# Mutating an antibody Fv against a DUF4351 protein

The target is a DUF4351 domain-containing protein from Candidatus Scybalocola faecigallinarum: MLLELMLKDERQEGLLAGRREDIFQLLEMCGEIPEDIRSKINAQTDENVLKKWHIAAAKASSVDEFRDHMQ

The starting Fv (chains H: and L:, each numbered sequentially; target residues take no prefix): VH: EVQLVESGGGVVQPGGSLRLSCAVSGFTVSSHNMHWVRQAPGKGLDWVSLITKGGGSTYYADSVKGRFTISRDSSKNSLYLQMNSLRTEDTALYYCAKGGYNKGLNFRGTIGIWGQGTMVTVSS VL: DIQMTQSPSSLSASVGDRVTITCRASQSIEAFLNWYQQKPGKAPKLLIYVADRLQSGVPSRFSGSGSGTDFTLTISSLQPEDFATYYCQQSYGSTSTFGPGTKVDIK

Predicted structure:
């Protein structure tokens, strides 16, 4: 039970970290990532928001275009 | 400007080996995800393999895992596919392909630029 | 492995018709689905990426939609140059899979 909760938490953090790394890789194709954007991505813990940002990063032609979709 | 030119195809018996080459110009081969995709005559597209930019992690379709090896050589600006233990079902036109060219396109296997292909025929 | 299917396998339509092609994945691939056009004797050409984003230089009569497991390519007004085979491709995981293709004939 406690162990199961701890393993679930580690799995969730691993999924979020992987999602953040995918977003960073996509944004680097657009240019240097501003620190405010990097900080917001690193602070985000809602998987559904990170999924939305992941798709937005994949579509974006610029970091500014991505920023417009972070709302 | 950007060109991908495949070579090394040919006719080989089952169980044989071939090494395909892809000469890359207009960009550095290690700066982009690079793919091999094949198409049997009259059939659909069949993704074969990926080598990622930078660190060069490699991925393979289940049908070729253990038999095919993707690699690159930055000094020759070239991509390779080593094909061992060839089977008749490996007969296909093999495309070298670059992951997406534009910003925002280069995600996980989006393929933007394709070569013309080199034909591999595996028959007795 | 993620299996991809397409429907129909082939179709014939007249110039000016609205054409709809569907693609289905065996598990959720979120929005990471691409569409390609291939004409006889030529390499494939990317049309749409990330489900609904039109590639530069592709006519606006092409559009994509869908998420999860079900995806659609639409040609709003079929032109003679649209005779081709259309493939979907999942690019969600570390490996990729193409659908079997949909052949479009102009009649």
């Amino acid at each position: 039970m406690l162990l199961e909760l701890m393993l679930k938490d580690e799995r969730q953090e691993g999924l979020l970290a992987g999602r953040r790394e995918d977003i960073f890789q996509l944004l680097e194709m657009c240019g240097e990532i501003p620190e405010d954007i990097r900080s917001k991505i690193n602070a985000q813990t809602d998987e559904n928001v990170l999924k939305k940002w992941h798709i937005a990063a994949a579509k974006a032609s610029s970091v500014d275009e991505f920023r417009d979709h972070m709302q | 400007e950007v060109q991908l030119v495949e070579s090394g195809g040919g006719v080989v018996q089952p169980g044989g080996s071939l090494r395909l080459s892809c000469a890359v110009s207009g960009f550095t081969v290690s700066s982009h995800n690079m793919h091999w995709v094949r198409q049997a005559p009259g059939k659909g597209l069949d993704w074969v393999s990926l080598i990622t930019k930078g660190g060069g992690s490699t991925y393979y379709a289940d049908s070729v895992k253990g038999r095919f090896t993707i690699s690159r050589d930055s000094s020759k600006n070239s991509l390779y596919l080593q094909m061992n233990s060839l089977r008749t079902e490996d007969t296909a036109l093999y495309y070298c392909a670059k992951g997406g060219y534009n910003k925002g396109l280069n995600f996980r296997g989006t393929i933007g630029i394709w070569g013309q292909g080199t034909m591999v025929t595996v028959s007795s | 492995d993620i299996q991809m299917t397409q429907s129909p396998s082939s179709l014939s339509a007249s110039v000016g018709d609205r054409v709809t092609i569907t693609c289905r994945a065996s598990q959720s691939i979120e929005a990471f689905l691409n569409w390609y056009q291939q004409k006889p004797g030529k390499a494939p050409k990317l049309l749409i990426y990330v489900a609904d984003r039109l590639q530069s230089g592709v006519p606006s009569r092409f559009s994509g939609s869908g998420s999860g497991t079900d995806f659609t390519l639409t040609i709003s007004s079929l032109q003679p140059e649209d005779f081709a085979t259309y493939y979907c491709q999942q690019s969600y995981g570390s490996t990729s899979t193409f659908g079997p293709g949909t052949k479009v004939d102009i009649k």

All structures and binding outcomes here are computed predictions, not laboratory measurements.

## Trial 1: H:p.Asn106Asp and L:p.Asp52Glu

H:Asn106 in CDR-H3 grazes Leu26 and Met29, while L:Asp52 in CDR-L2 forms a salt bridge with Lys59. What follows from adding one acid and lengthening another?

Prediction: The pair is predicted to destabilize the complex, and no reliable pose emerges. A charge may be unwelcome beside those nonpolar residues, or glutamate may misalign the bridge.

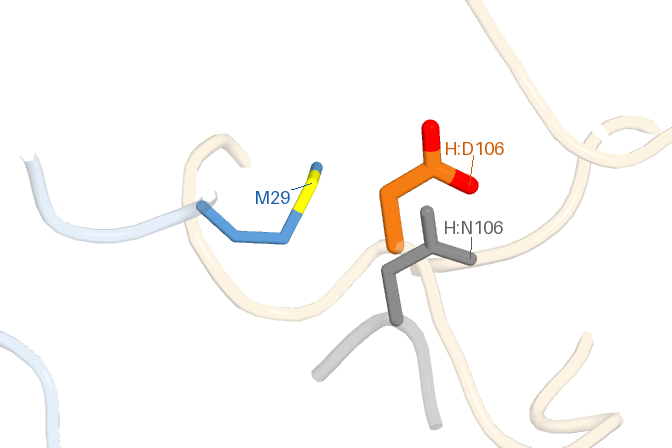
H:p.Asn106Asp overlaid on the earlier pose near Met29, with the old side chain gray, the new orange and target residues blue. Each close-up shows one of several predicted models, with close polar atoms joined by dashes; the text counts only contacts that most of the models share.

## Trial 2: H:p.Gly104Ser and L:p.Asp52Gly

H:Gly104 in CDR-H3 shares a backbone hydrogen bond with Ala60, in a target loop. What if it gains a side chain while L:Asp52, the partner of Lys59, loses its own?

Prediction: Predicted affinity decreases, leaving the binding mode uncertain. Glycine cannot form the salt bridge, a plausible cause, although the serine may contribute.

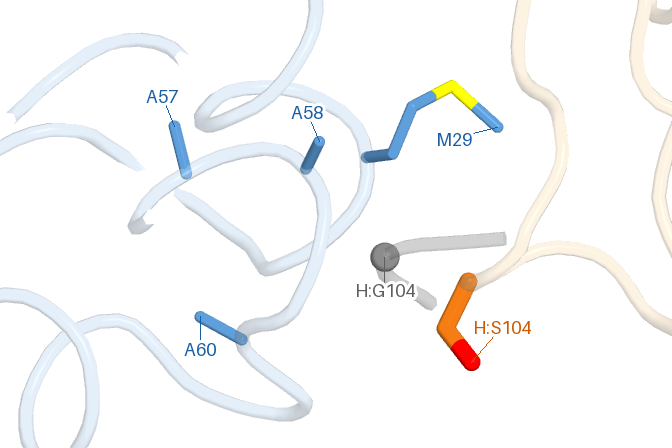
H:p.Gly104Ser on the earlier pose, with Met29, Ala57, Ala58 and Ala60.

## Trial 3: H:p.Arg108Gln and L:p.Arg53Asn

H:Arg108 in CDR-H3 pairs with Asp22. L:Arg53 in CDR-L2 pairs with Glu65, rests against Lys59 and hydrogen-bonds to its backbone. How do neutral amides compare?

Prediction: They are predicted to destabilize the complex, which has no dependable pose. Removing two charges that complement target acids is the likely cost.

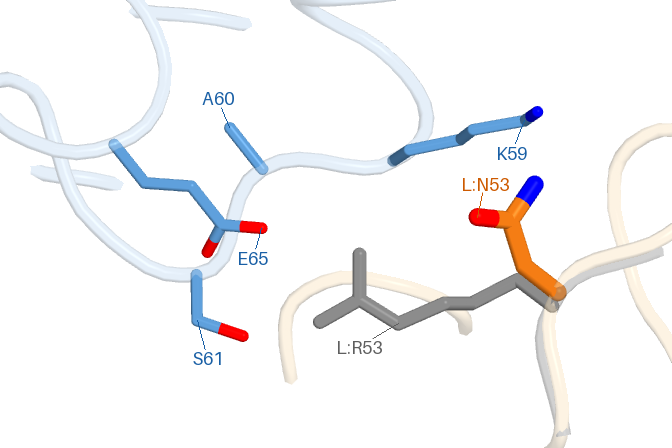
L:p.Arg53Asn on the earlier pose, with Lys59, Ala60, Ser61 and Glu65.

## Trial 4: H:p.Leu105Pro and L:p.Tyr49Ile

H:Leu105 in CDR-H3 brushes Ala58, and framework residue L:Tyr49 brushes Ala58 and Lys59. What do proline and isoleucine do here?

Prediction: Predicted affinity increases, and this variant replaces the start as the running best. H:Pro105 makes no lasting contact and L:Ile49 only grazes Ala58, so contacts do not explain the gain. Proline may restrict the loop's shape.

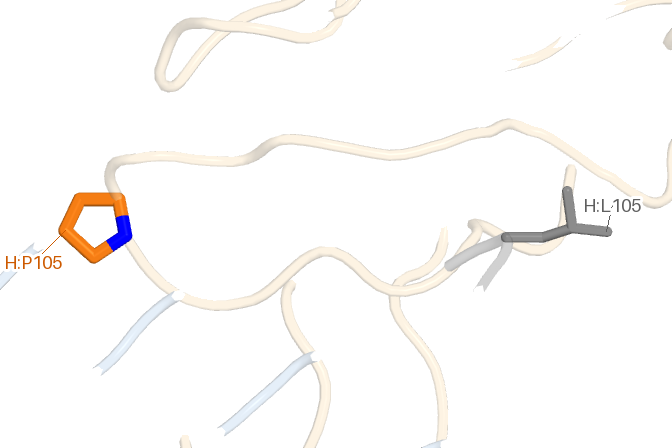
H:p.Leu105Pro, with the earlier binder overlaid on the variant's pose.

## Trial 5: H:p.Arg108Met and L:p.Asp52Glu

H:Arg108 now only skims Asp22, while L:Asp52 still bridges to Lys59. How do methionine and a longer acid fare?

Prediction: The complex is predicted to be destabilized, with no trustworthy pose. Methionine offers Asp22 no charge, and a second setback involving glutamate suggests that the acid's length may matter.

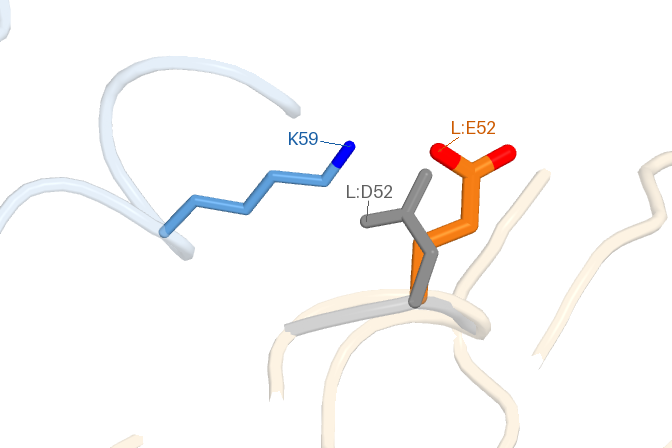
L:p.Asp52Glu on the earlier pose, with Lys59.

## Trial 6: H:p.Arg108Phe and L:p.Asp52Leu

What happens when the same two residues, facing Asp22 and Lys59, both become hydrophobic?

Prediction: Predicted affinity decreases sharply, and the binder cannot be placed with confidence. Both target charges probably lose their partners, making them costly to shield from water.

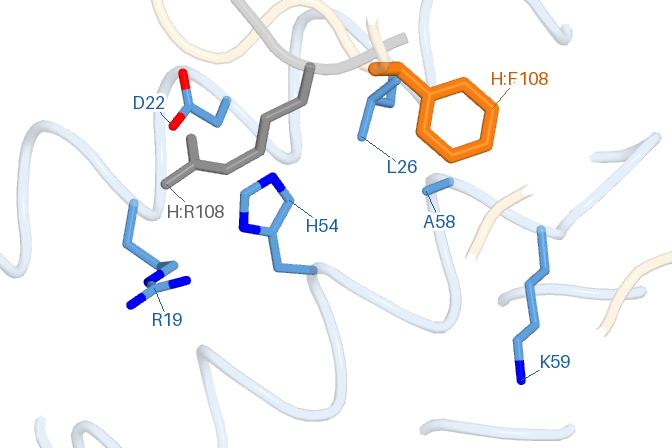
H:p.Arg108Phe on the earlier pose, with residues including Arg19, Asp22, Leu26 and His54.

## Trial 7: L:p.Ala31Asp and L:p.Asp52Gln

L:Ala31 in CDR-L1 sits against Ile55 on a target helix. What if it becomes acidic while L:Asp52, opposite Lys59, becomes neutral?

Prediction: These mutations are predicted to destabilize the complex greatly, and no clear pose results. Aspartate likely suits the nonpolar Ile55 poorly, while glutamine can hydrogen-bond but cannot form a salt bridge.

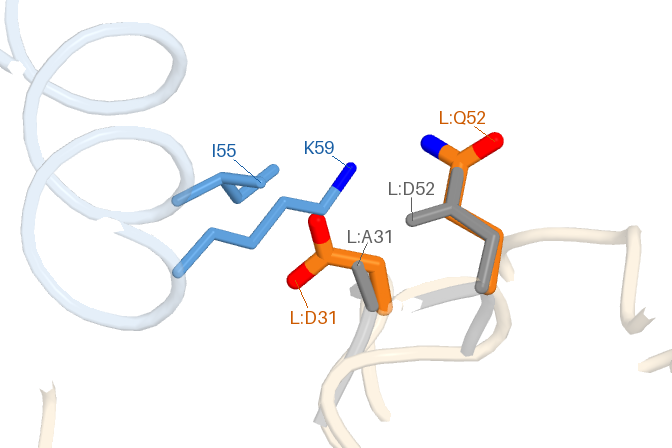
L:p.Ala31Asp and L:p.Asp52Gln on the earlier pose, with Ile55 and Lys59.

## Trial 8: H:p.Tyr101Phe and L:p.Glu30Tyr

H:Tyr101 in CDR-H3 has no persistent target contact, whereas L:Glu30 in CDR-L1 pairs with Arg19. What comes of removing the former's hydroxyl and making the latter aromatic?

Prediction: A large decrease in predicted affinity follows, without a settled pose. Losing the charge opposite Arg19 seems the likelier cause, though neither mutation is tested alone.

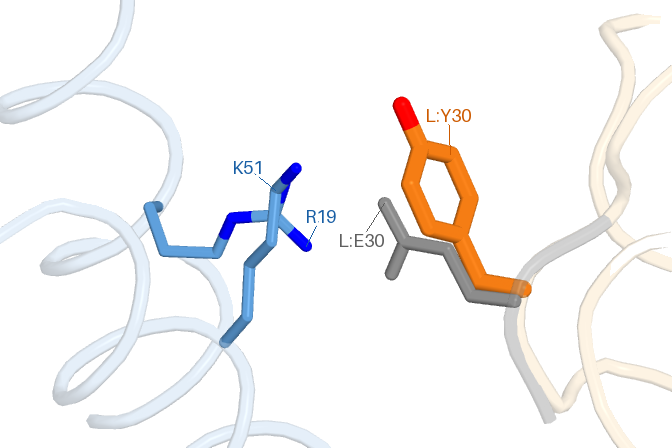
L:p.Glu30Tyr on the earlier pose, with Arg19 and Lys51.

## Trial 9: H:p.Asn106Gly and H:p.Phe107Gly

In the running best, neither H:Asn106 nor H:Phe107 touches the target consistently. What does removing both CDR-H3 side chains do?

Prediction: It is predicted to stabilize the complex greatly, and both glycines are carried forward. The pose shifts: H:Gly106 makes a backbone-to-backbone hydrogen bond with Ala58, and H:Gly107 grazes Leu26. H:Pro105 now lies against Leu26, H:Lys53 hydrogen-bonds to the Glu28 backbone, and the H:Asn102 backbone bonds to Ser61. Being small and flexible, the glycines probably let the loop settle closer to the target helices.

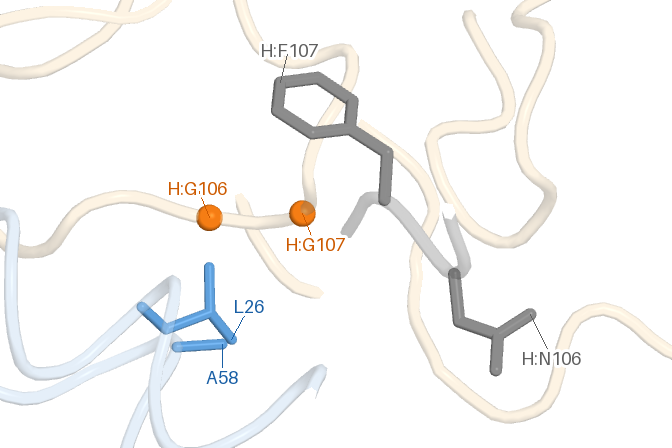
H:p.Asn106Gly and H:p.Phe107Gly near Leu26 and Ala58, with the earlier binder overlaid on the variant's pose.

## Trial 10: H:p.Lys53His and L:p.Phe32Tyr

H:Lys53 in CDR-H2 leans on Glu28 and bonds to its backbone. L:Phe32 in CDR-L1 covers His54, Ile55 and Ala58. How do histidine and tyrosine compare?

Prediction: Predicted affinity decreases. L:Tyr32 keeps the packing and adds a hydrogen bond to the Ile55 backbone. H:His53 still meets Glu28 but bonds to the Gln25 backbone instead. The bonds from H:Asn102 to Ser61 and H:Arg108 to Gln25 disappear, perhaps outweighing the addition.

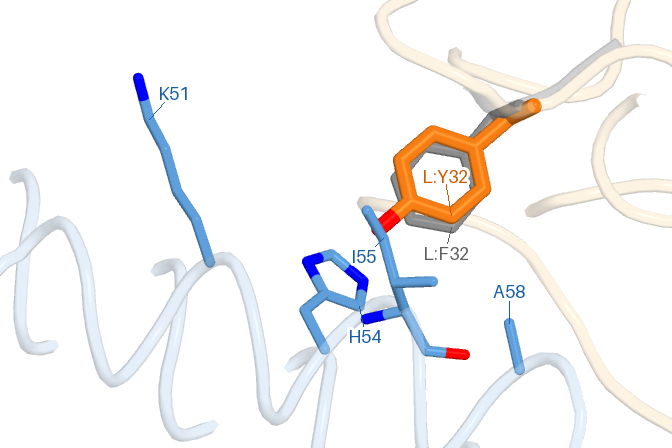
L:p.Phe32Tyr with Lys51, His54, Ile55 and Ala58.

## Trial 11: H:p.Gly107Phe and L:p.Arg53Lys

H:Gly107 lightly touches Leu26, and L:Arg53 engages Lys59 and Glu65. What if phenylalanine returns and lysine replaces arginine?

Prediction: The combination is predicted to destabilize the complex severely. H:Phe107 presses against Leu26 and Ala58, while H:Pro105 loses both contacts, suggesting that the ring displaces it. H:Asn102 loses its bond to Ser61. L:Lys53 holds Lys59 but lacks the Glu65 bridge.

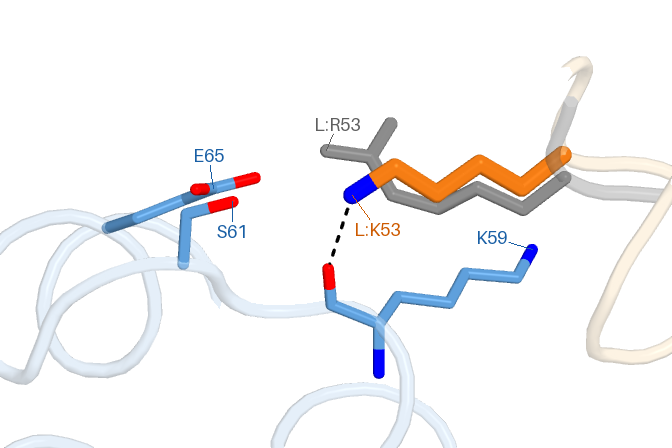
L:p.Arg53Lys with Lys59, Ser61 and Glu65.

## Trial 12: H:p.Gly104Arg and H:p.Gly107His

H:Gly104 skims the stretch from Ala58 to Ser61, and H:Gly107 skims Leu26. What is the effect of large polar side chains?

Prediction: Predicted affinity decreases steeply. H:Arg104 merely brushes Ala60 and Ser61, H:His107 hydrogen-bonds to His54, and H:Pro105 gains contact with Ala60. However, hydrogen bonds to Glu28, Ser61 and Gln25 vanish elsewhere, possibly because the added bulk unseats the heavy chain.

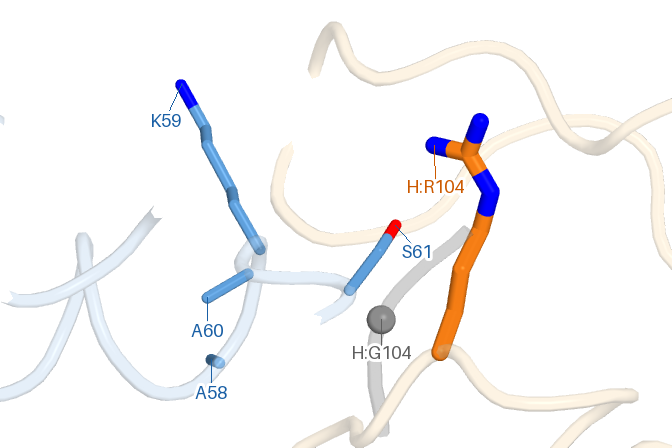
H:p.Gly104Arg with Ala58, Lys59, Ala60 and Ser61.

## Trial 13: H:p.Tyr101Gly and L:p.Arg53Lys

H:Tyr101 still has no regular target partner, and L:Arg53 contacts Lys59 and Glu65. How does lysine fare when the tyrosine ring is removed too?

Prediction: The pair is predicted to stabilize the complex and joins the running best. L:Lys53 keeps all of arginine's contacts, H:Gly101 makes no stable ones, and H:Asn102 loses its Ser61 bond, so the contacts leave the gain unexplained. Since lysine is tolerated here, H:Phe107 is the likelier culprit in trial 11.

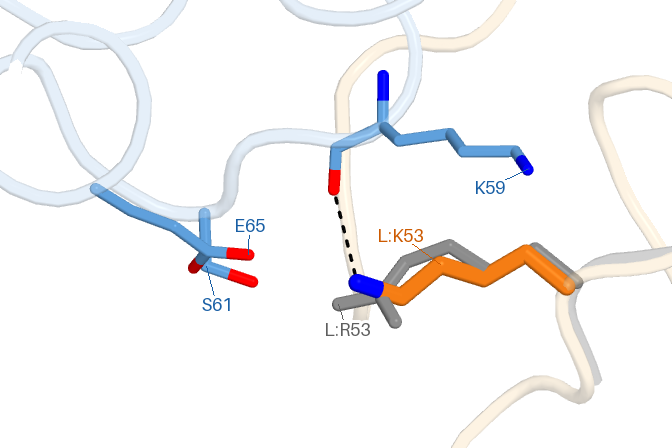
L:p.Arg53Lys with Lys59, Ser61 and Glu65.

## Trial 14: H:p.Gly104Glu and H:p.Gly106His

H:Gly104 lies loosely along Ala58 to Ser61, and H:Gly106 bonds to the Ala58 backbone. What do glutamate and histidine change?

Prediction: Predicted affinity decreases greatly. H:Glu104 finds no steady partner, and H:His106 trades the backbone bond for glancing contacts with Leu26, Met29 and Ala58. H:Pro105 loses its packing against Leu26 and Ala58, and H:Arg108 its salt bridge with Asp22. The loop probably lacks room for these side chains.

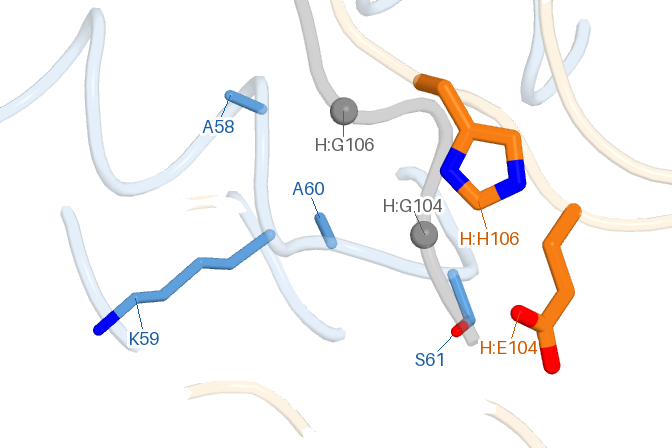
H:p.Gly104Glu and H:p.Gly106His with Ala58, Lys59, Ala60 and Ser61.

## Trial 15: H:p.Gly104Ser and L:p.Tyr92Gln

H:Gly104 grazes that same stretch, and L:Tyr92 in CDR-L3 just reaches Arg19. What do serine and glutamine bring?

Prediction: Predicted affinity is essentially unchanged, so the running best stays. H:Ser104 rests on Lys59 and hydrogen-bonds to Ser61 and the backbones of Lys59 and Ala60. L:Gln92 brushes Arg19 and His54. Meanwhile L:Phe32 loses Ala58 and L:Lys53 loses its Glu65 bridge, so gains and losses may cancel.

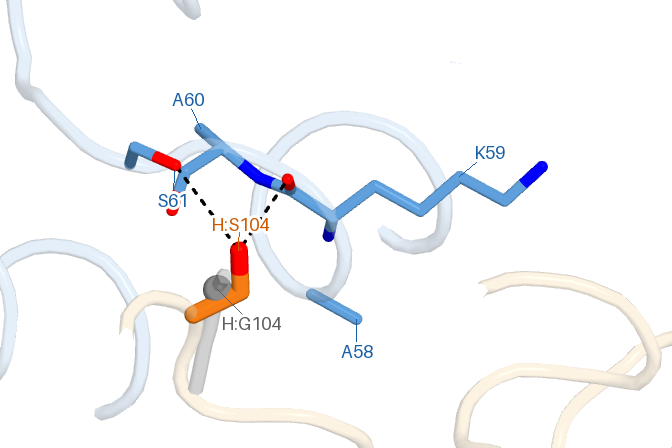
H:p.Gly104Ser with Ala58, Lys59, Ala60 and Ser61.

## Trial 16: H:p.Gly99Leu and H:p.Pro105Ala

In CDR-H3, H:Gly99 scarcely meets Met29, while H:Pro105 nestles among Leu26, Met29, Cys30 and Ala58. What if the first grows and the second shrinks?

Prediction: The exchange is predicted to destabilize the complex. Both new residues pack against Met29, and H:Ala105 forms a backbone hydrogen bond with Ala58. These apparently do not make up for proline's broader nonpolar contact and rigidity.

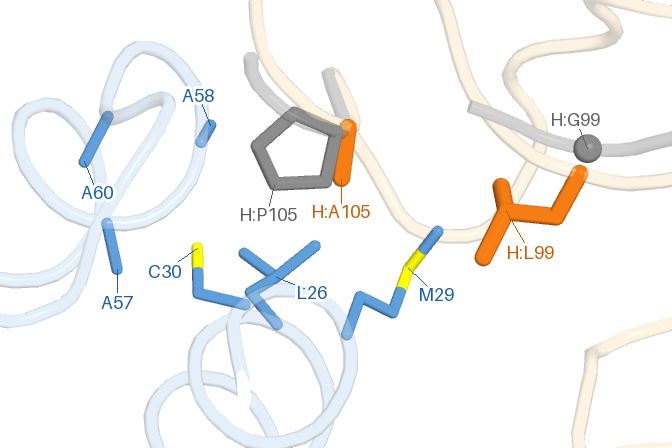
H:p.Gly99Leu and H:p.Pro105Ala with residues including Leu26, Met29, Cys30 and Ala58.

## Trial 17: L:p.Phe32Ile and L:p.Asp52Gly

L:Phe32 spans His54, Ile55 and Ala58, and L:Asp52 pairs with Lys59. How do the smaller isoleucine and glycine fare?

Prediction: The decrease in predicted affinity is large, and the pose becomes uncertain. Removing both ring and acid probably loosens the light chain's hold on this helix.

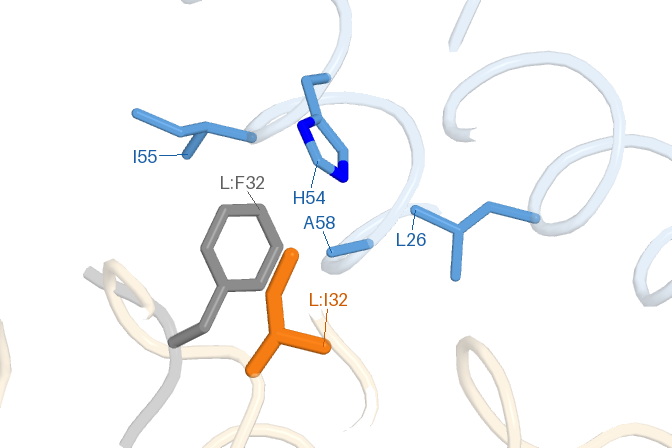
L:p.Phe32Ile with Leu26, His54, Ile55 and Ala58.

## The resulting design and what the predictions favor

The overall best comes from trial 13 and carries H:p.Tyr101Gly, H:p.Leu105Pro, H:p.Asn106Gly, H:p.Phe107Gly, L:p.Tyr49Ile and L:p.Arg53Lys. Its predicted affinity is far above that of the start, and its interface is modelled with confidence.

Its sequence: VH: EVQLVESGGGVVQPGGSLRLSCAVSGFTVSSHNMHWVRQAPGKGLDWVSLITKGGGSTYYADSVKGRFTISRDSSKNSLYLQMNSLRTEDTALYYCAKGGGNKGPGGRGTIGIWGQGTMVTVSS VL: DIQMTQSPSSLSASVGDRVTITCRASQSIEAFLNWYQQKPGKAPKLLIIVADKLQSGVPSRFSGSGSGTDFTLTISSLQPEDFATYYCQQSYGSTSTFGPGTKVDIK

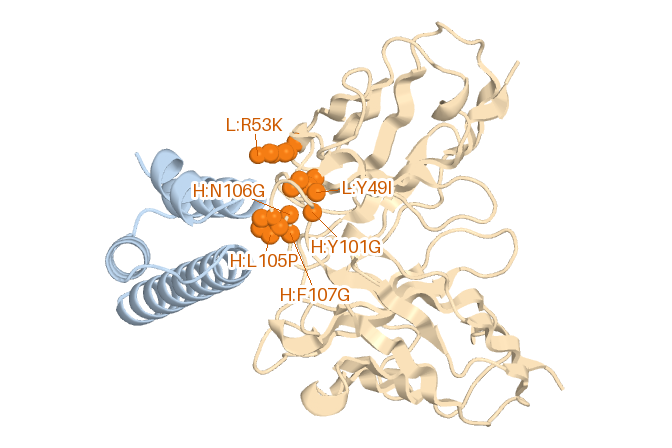
The final complex, with the target pale blue, the binder pale orange and side chains that differ from the start as orange spheres.

The predictions favor a compact CDR-H3 against the target's nonpolar patch of Leu26, Met29, Cys30 and Ala58. H:Pro105 supplies the packing, while H:Gly106 and H:Gly107 appear to let the backbone approach Ala58. Beside them, the small L:Ala31 meets Ile55, the aromatic L:Phe32 covers His54, Ile55 and Ala58, and L:Val50 rests on Ala58 and Lys59.

Around this patch they favor complementary charges: L:Glu30 for Arg19, L:Asp52 for Lys59, H:Arg108 for Asp22, and lysine or arginine at L:53 for Glu65. H:Lys53 adds a hydrogen bond to the Glu28 backbone.

They disfavor bulk at H:104, H:106 and H:107, acids beside nonpolar target residues, and removal of the charge pairs. Every variant replacing L:Asp52 fares worse, even with glutamate, and extra hydrogen bonds bring no predicted gain where other contacts are lost. Because all mutations come in pairs, each single-position preference remains an inference.